Interviewer: The target is bacterial small ribosomal subunit protein uS15: MLTQKAKEKVIEQHKIHETDSGSSEVQVALLSEEILRLISHLKKHPKDFSSKRGLLRQVAKRRTLLAYLKHESPKRYVALAKKLGIKAA

The starting design is a 74-residue minibinder: DMPERQFKLALVEVLAEIPRTVLKSKSPDEIIELAKMFIEIDPNLKSAYEKFEKTHPPEEAKKIIVELWQILKQ

Backbone model:
Amino acid sequence: MLTQKAKEKVIEQHKIHETDSGSSEVQVALLSEEILRLISHLKKHPKDFSSKRGLLRQVAKRRTLLAYLKHESPKRYVALAKKLGIKAA
Amino acid sequence: DMPERQFKLALVEVLAEIPRTVLKSKSPDEIIELAKMFIEIDPNLKSAYEKFEKTHPPEEAKKIIVELWQILKQ
Repeated sequence: MLTQKAKEKVIEQHKIHETDSGSSEVQVALLSEEILRLISHLKKHPKDFSSKRGLLRQVAKRRTLLAYLKHESPKRYVALAKKLGIKAA
Repeated sequence: DMPERQFKLALVEVLAEIPRTVLKSKSPDEIIELAKMFIEIDPNLKSAYEKFEKTHPPEEAKKIIVELWQILKQ
């Protein structure tokens, strides 16, 4: 029987090796929406350093996820990049 | 506004890579010039900017650059 940490590791590895369309695109879309929300929030609340750290974390996570998709599933990366307005190489 | 959203996302990704100490050393005019340099060399940001500029005046791009810089340099 797998521990919860082992299950979480398997789920994360599955995302790295092969990402089905909805899960990966949903994750990138959610990250994009949260980044935009945090930008708007920080314009109004510039001293909210906790939210600024969250912004930087989400930006790094989105970049990492897109890089993984590019390496693990180039065809799906190109499709997702086109949907997001990112110039695909 | 999809072009604005995509420009913000592409721009924050690029500007977030700049060390905070470097960001704090810039003036508004200097960060605008630095961002213009990135627009010329980063294909994703260039594409996003070109779509954005079709429906927005150049002053809106400068405003967004300065706003993101102010957030990131803190």

Where do they meet?

Designer: The binder's first helix lies across target Leu36, Ile39 and Val59, flanked by charged residues. Its fourth helix meets the target's tail around Ile86, and its fifth sits by target Leu42 and Lys43. All structures and binding effects here are computed, not measured.

Interviewer: What do Arg20Glu, Leu68Arg and Ile71Met do together in the binder?

Designer: Arg20 starts near target Lys52, Leu68 rests on target Ile39, and Ile71 on target Ile39 and Leu42. Predicted binding is greatly reduced, and no reliable pose emerges. A charge on that hydrophobic patch may be costly, but the changes cannot be separated.

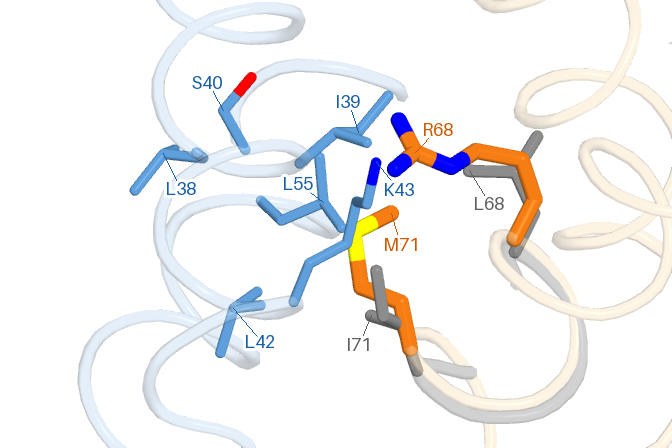
Ile71Met and Leu68Arg overlaid on the earlier pose near target Ile39 and Leu42, with old side chains gray, new ones orange and target residues blue. Throughout, dashed lines are the polar contacts of just the one model drawn; the text follows the consensus of the predictions, so the two can differ.

Interviewer: And Gln74Glu?

Designer: The binder's terminal glutamine touches target Pro46, and its backbone hydrogen-bonds to target Lys52. Predicted binding is essentially unchanged. Glutamate only grazes that area, and the starting sequence remains the working design.

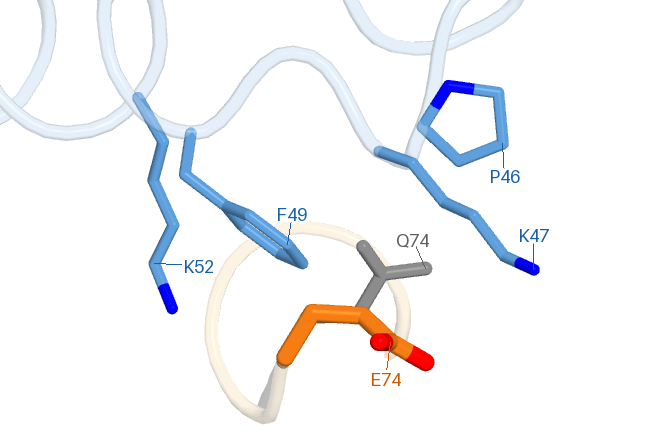
Gln74Glu near target Pro46, Phe49 and Lys52.

Interviewer: What about Ile71Gln?

Designer: This replaces the isoleucine lying against target Ile39 and Leu42. The variant scores far below the working design and has no dependable pose. A polar amide probably makes a poor partner for those hydrocarbon side chains.

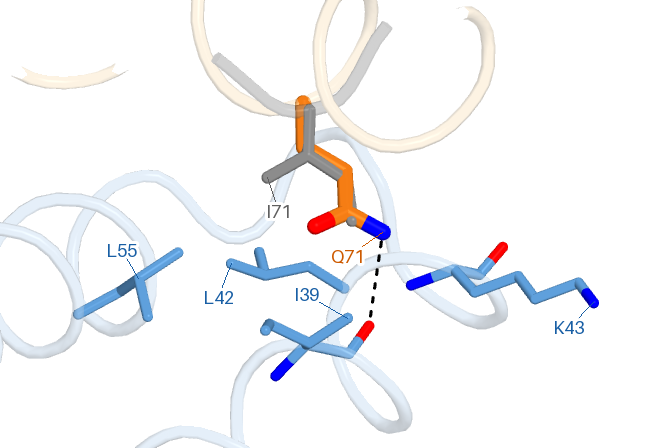
Ile71Gln beside target Ile39 and Leu42.

Interviewer: How does Gln6Asn fare?

Designer: Gln6 hydrogen-bonds to the backbone of target Leu84. The modelled interface improves, and the change is kept. Asparagine bonds to the backbones of target Lys83 and Leu84 and nestles against Leu84. Binder Ser47 and Ala48 also gain hydrogen bonds to target Gly85, so the shorter side chain may let the tail settle closer.

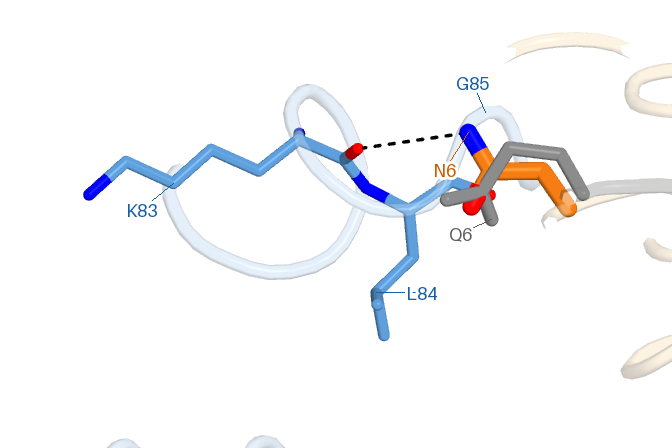
Gln6Asn with target Lys83, Leu84 and Gly85.

Interviewer: And Glu13Thr?

Designer: Glu13 forms salt bridges with target Arg62 and Arg63 and touches target Val59. The change is predicted to weaken binding. Threonine, short and neutral, scarcely reaches them, which may explain the loss in this setting.

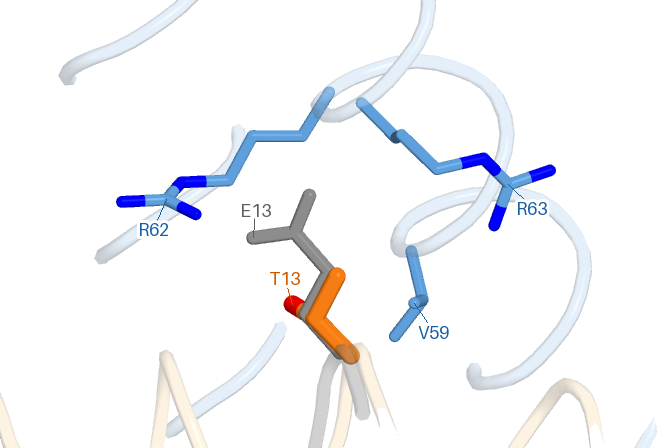
Glu13Thr facing target Val59, Arg62 and Arg63.

Interviewer: What happens with Leu9Phe, Asn44Ser and Ala48Arg?

Designer: Leu9 sits among target Ser32, Ile35 and Leu36, Asn44 touches target Ile86, and Ala48 shares a backbone hydrogen bond with target Gly85. Predicted binding is sharply reduced, with no trustworthy placement. Crowding at binder position 9 or 48 is plausible but unproven.

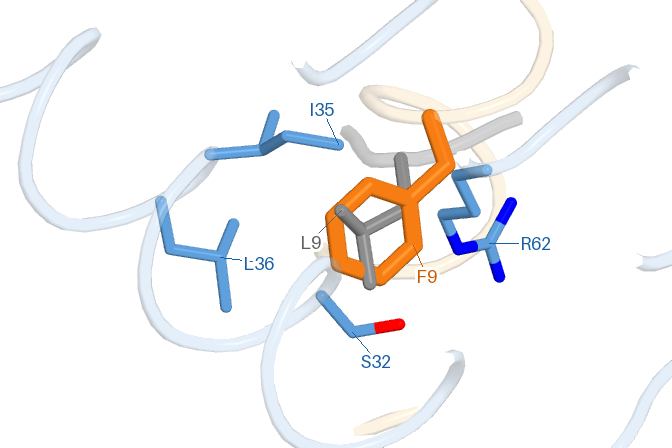
Leu9Phe among target Ser32, Ile35 and Leu36.

Interviewer: And Ala48Tyr alone?

Designer: Alanine's contact is that backbone bond to target Gly85. The modelled interface deteriorates greatly. Tyrosine reaches target Ile86 and Lys87, but binder Asn6, Asn44 and Ser47 each lose a contact around the tail. Although other contacts appear, the bulky ring seems to disturb a close fit.

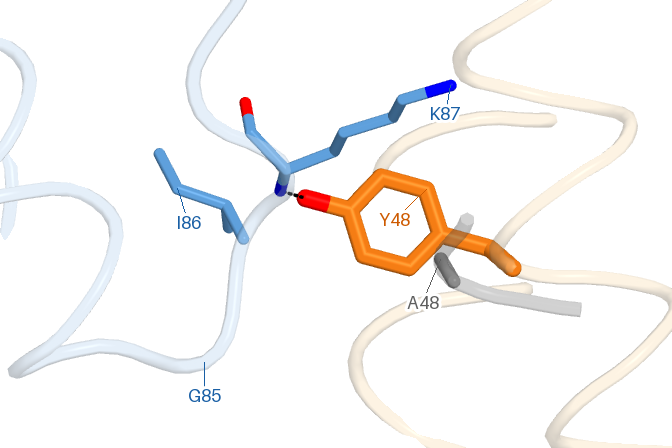
Ala48Tyr beside target Gly85, Ile86 and Lys87.

Interviewer: What does Ser47Thr do?

Designer: Serine hydrogen-bonds to the backbone of target Gly85 and lies against Ile86 and Lys87 beside it. This variant scores above the working design and replaces it. Threonine keeps the packing but loses the hydrogen bond, so the contacts do not explain the gain.

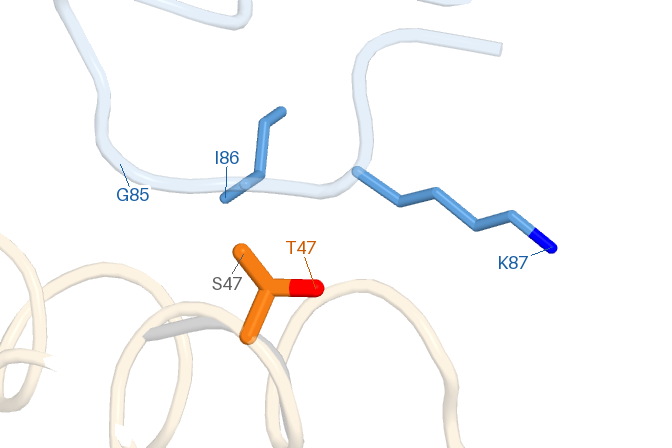
Ser47Thr against target Gly85, Ile86 and Lys87.

Interviewer: How about Asn6Val?

Designer: Asn6 touches target Leu84 and bonds to its backbone. Predicted binding is reduced. Valine touches target Gly85 instead, while binder Thr47 and Ala48 lose their hold on the tail. Its side chain cannot hydrogen-bond, which probably removes an anchor.

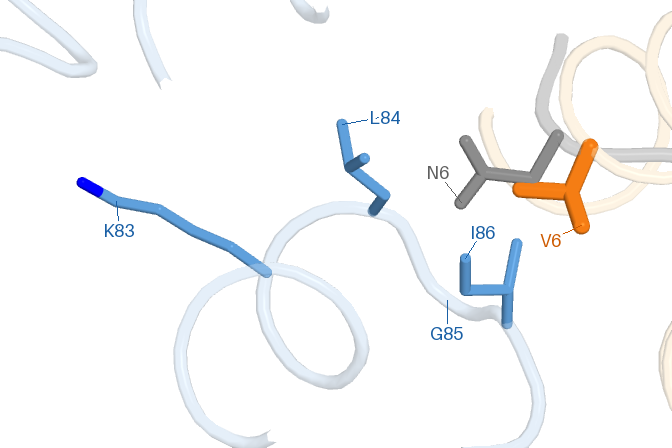
Asn6Val near target Leu84 and Gly85.

Interviewer: And Asn44Asp?

Designer: Asn44 rests on target Ile86 and hydrogen-bonds to the backbone of target Lys87. The variant scores about level and is not adopted. Aspartate, similar in shape, preserves both interactions.

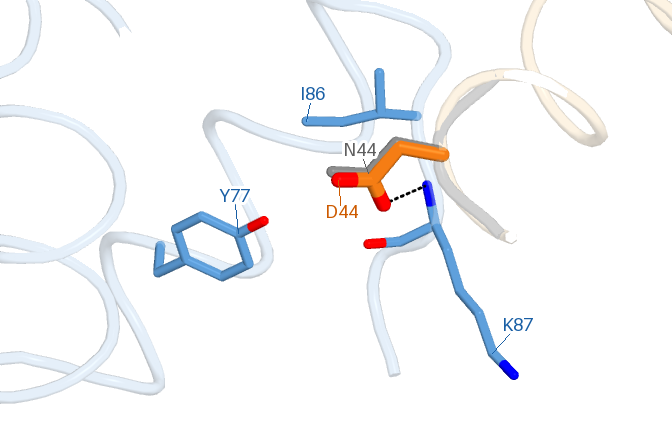
Asn44Asp with target Tyr77, Ile86 and Lys87.

Interviewer: What does Glu13Thr do now that the binder carries Thr47?

Designer: Glu13 still pairs with target Arg62 and Arg63. This time predicted binding is roughly unchanged, and the working design stays. Threonine again hardly reaches them, so the value of those salt bridges seems to depend on context.

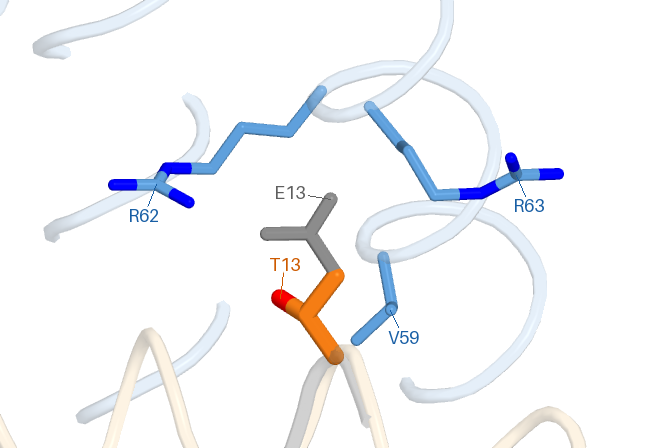
Glu13Thr near target Val59, Arg62 and Arg63.

Interviewer: What of Glu17Phe, Ala48Leu and Leu68Met?

Designer: Glu17 forms a salt bridge with target Arg63, Ala48 bonds to target Gly85, and Leu68 touches target Ile39. The combination scores far below the working design, without a credible pose. The lost charge pair or added bulk at binder position 48 could contribute.

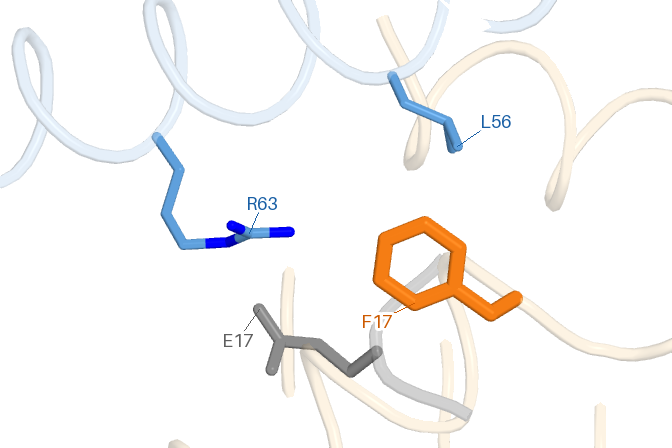
Glu17Phe overlaid on the earlier pose near target Leu56 and Arg63.

Interviewer: And Lys8Ile, Glu13Thr and Asn44Asp together?

Designer: Lys8 lies on target Leu36, Glu13 pairs with the target arginines, and Asn44 holds the tail. The set is predicted to strengthen binding, and all three are carried forward. Ile8 stays on target Leu36, Thr13 rests on target Arg63, and Asp44 keeps asparagine's contacts. The latter two changes are each neutral alone in this background, which points to Ile8, though a joint effect remains possible. Isoleucine plausibly suits a leucine neighbor, and it removes a positive charge that lies near target Lys43 in the starting design.

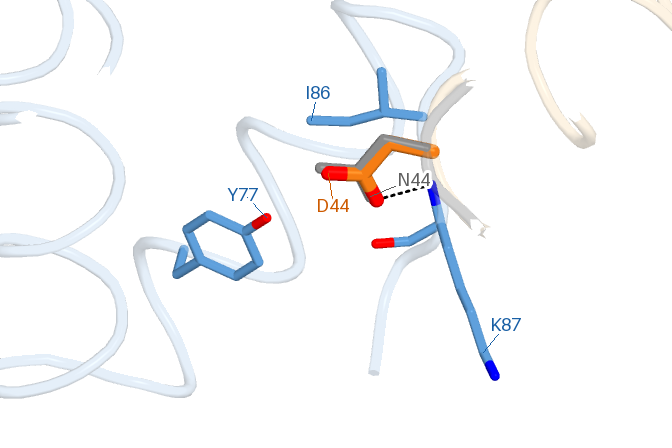
Asn44Asp beside target Tyr77, Ile86 and Lys87.

Interviewer: What about Thr47Gln, Leu68Val and Gln74Asn?

Designer: Thr47 touches target Ile86 and Lys87, Leu68 meets target Ile39, and Gln74's backbone bonds to target Lys52. The modelled interface deteriorates severely. Gln47 and Asn74 bond to the target backbone at Lys87 and Pro46 respectively, but Val68 has no lasting contact, and binder Pro43 and Asp44 lose packing. The new hydrogen bonds apparently cannot offset the looser fit.

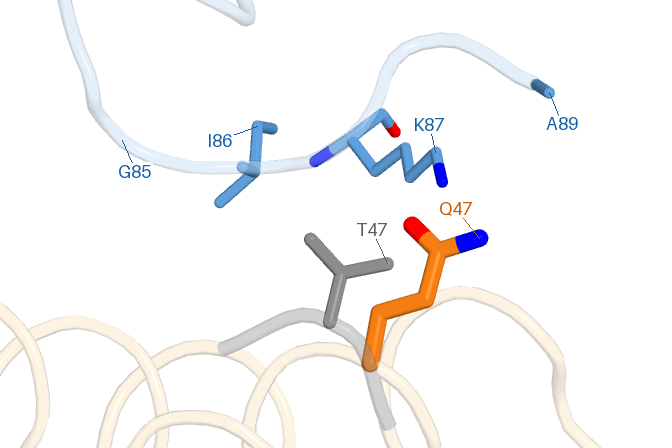
Thr47Gln near target Gly85, Ile86 and Lys87.

Interviewer: And Gln74Arg?

Designer: Gln74 holds target Lys52 only through its own backbone. Predicted binding is about the same, so glutamine stays. Arginine touches target Pro46 but approaches the target's positive Lys47, effects that may cancel.

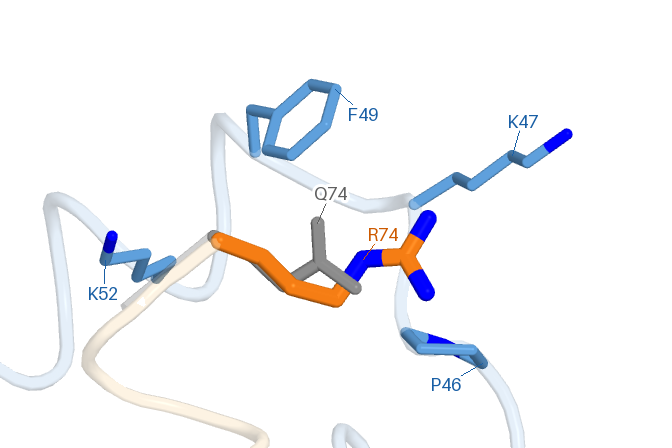
Gln74Arg near target Pro46, Lys47 and Lys52.

Interviewer: How do Arg5Glu, Asn6Leu and Pro43Val fare?

Designer: Arg5 forms a salt bridge with target Glu33 and touches target Leu36, Asn6 bonds to target Leu84, and Pro43 rests on target Lys87. Predicted binding is greatly reduced. All three replacements still touch the target, but the salt bridge disappears, as do hydrogen bonds from binder positions 6, 44 and 48. Packing alone seems insufficient here.

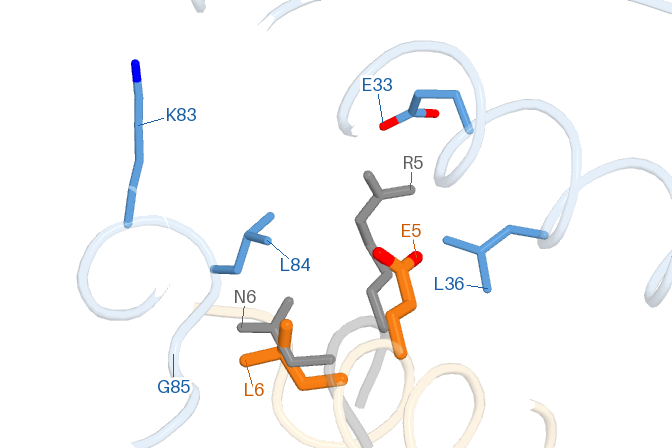
Asn6Leu and Arg5Glu with target Glu33, Leu36 and Leu84.

Interviewer: And Arg5Phe, Arg20Glu and Pro43Leu?

Designer: Arg5 pairs with target Glu33, Arg20 lies near target Lys52, and Pro43 touches target Lys87. This variant scores far below the working design and cannot be placed reliably. Glu20 should in principle relieve repulsion, but losing Arg5's salt bridge or disturbing the binder's fold may matter more.

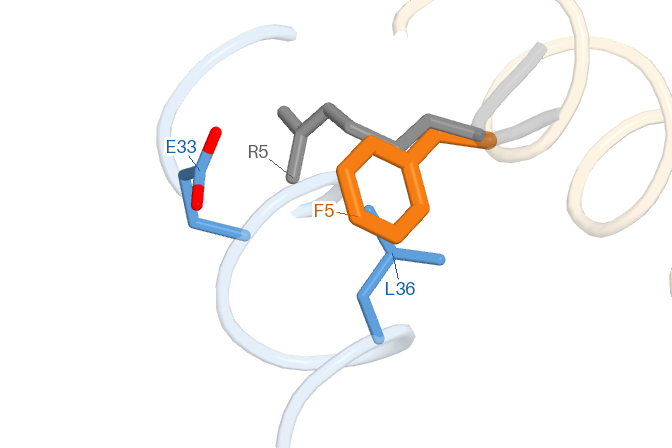
Arg5Phe overlaid on the earlier pose near target Glu33 and Leu36.

Interviewer: What happens with Arg5Glu, Glu17Arg and Gln74Asn?

Designer: Arg5 and Glu17 pair with target Glu33 and Arg63 respectively, while Gln74 bonds to target Lys52. The changes are predicted to weaken binding greatly. Asn74 keeps the backbone bond, but both salt bridges become encounters between like charges, the likely cause.

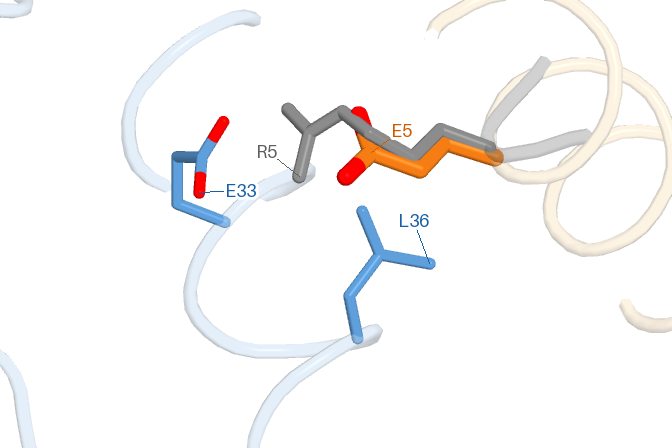
Arg5Glu beside target Glu33 and Leu36.

Interviewer: And Gln74Met?

Designer: Glutamine again offers its backbone bond to target Lys52. Predicted binding is effectively unchanged, and the change is not kept. Methionine leans on target Phe49 instead, suggesting that this chain end can trade contacts with little consequence.

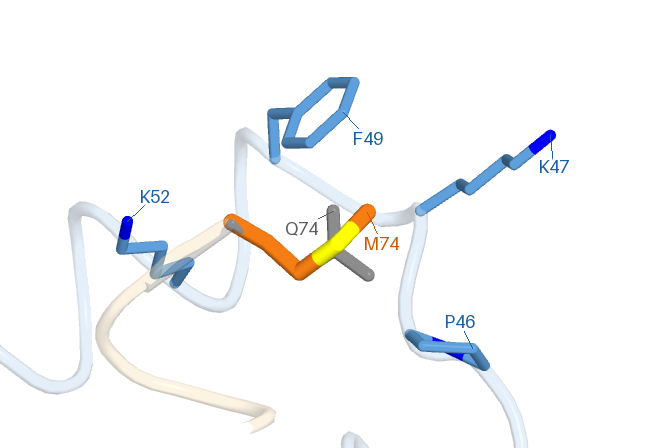
Gln74Met near target Pro46, Phe49 and Lys52.

Interviewer: Which design comes out best?

Designer: The one carrying Gln6Asn, Lys8Ile, Glu13Thr, Asn44Asp and Ser47Thr, which scores far above the start and has a confidently predicted interface: DMPERNFILALVTVLAEIPRTVLKSKSPDEIIELAKMFIEIDPDLKTAYEKFEKTHPPEEAKKIIVELWQILKQ

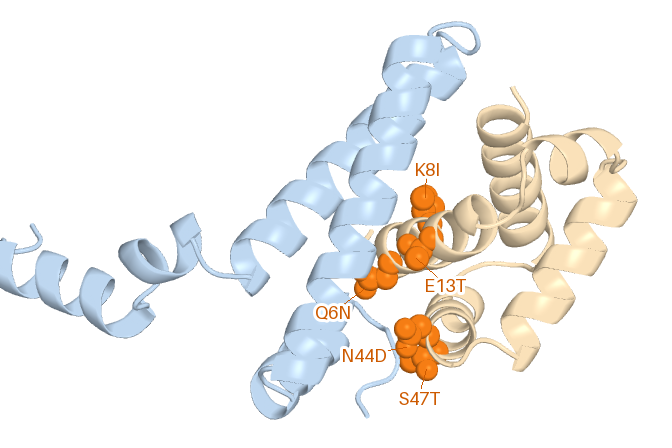
The final complex, with the target pale blue, the binder pale orange and side chains that differ from the start as orange spheres.

Interviewer: What does this target want from a binder?

Designer: The predictions favor a hydrophobic center, with binder Ile8 and Leu9 on target Leu36, and binder Val12, Leu68 and Ile71 around target Ile39. At the edges they favor complementary charges, with binder Arg5, Glu17 and Glu67 facing target Glu33, Arg63 and Lys43 respectively, though Val12 and Glu67 are never varied.

Along the target's tail, they favor compact binder residues: asparagine at 6 to hydrogen-bond to the backbone, asparagine or aspartate at 44, threonine at 47 and alanine at 48. Binder position 74 is tolerant, and 13 accepts threonine in some settings. They argue against a polar side chain at 71, a hydrophobic one at 6 and bulk at 48, and, from combined changes only, against shortening Leu68 or reversing the charges at 5 and 17.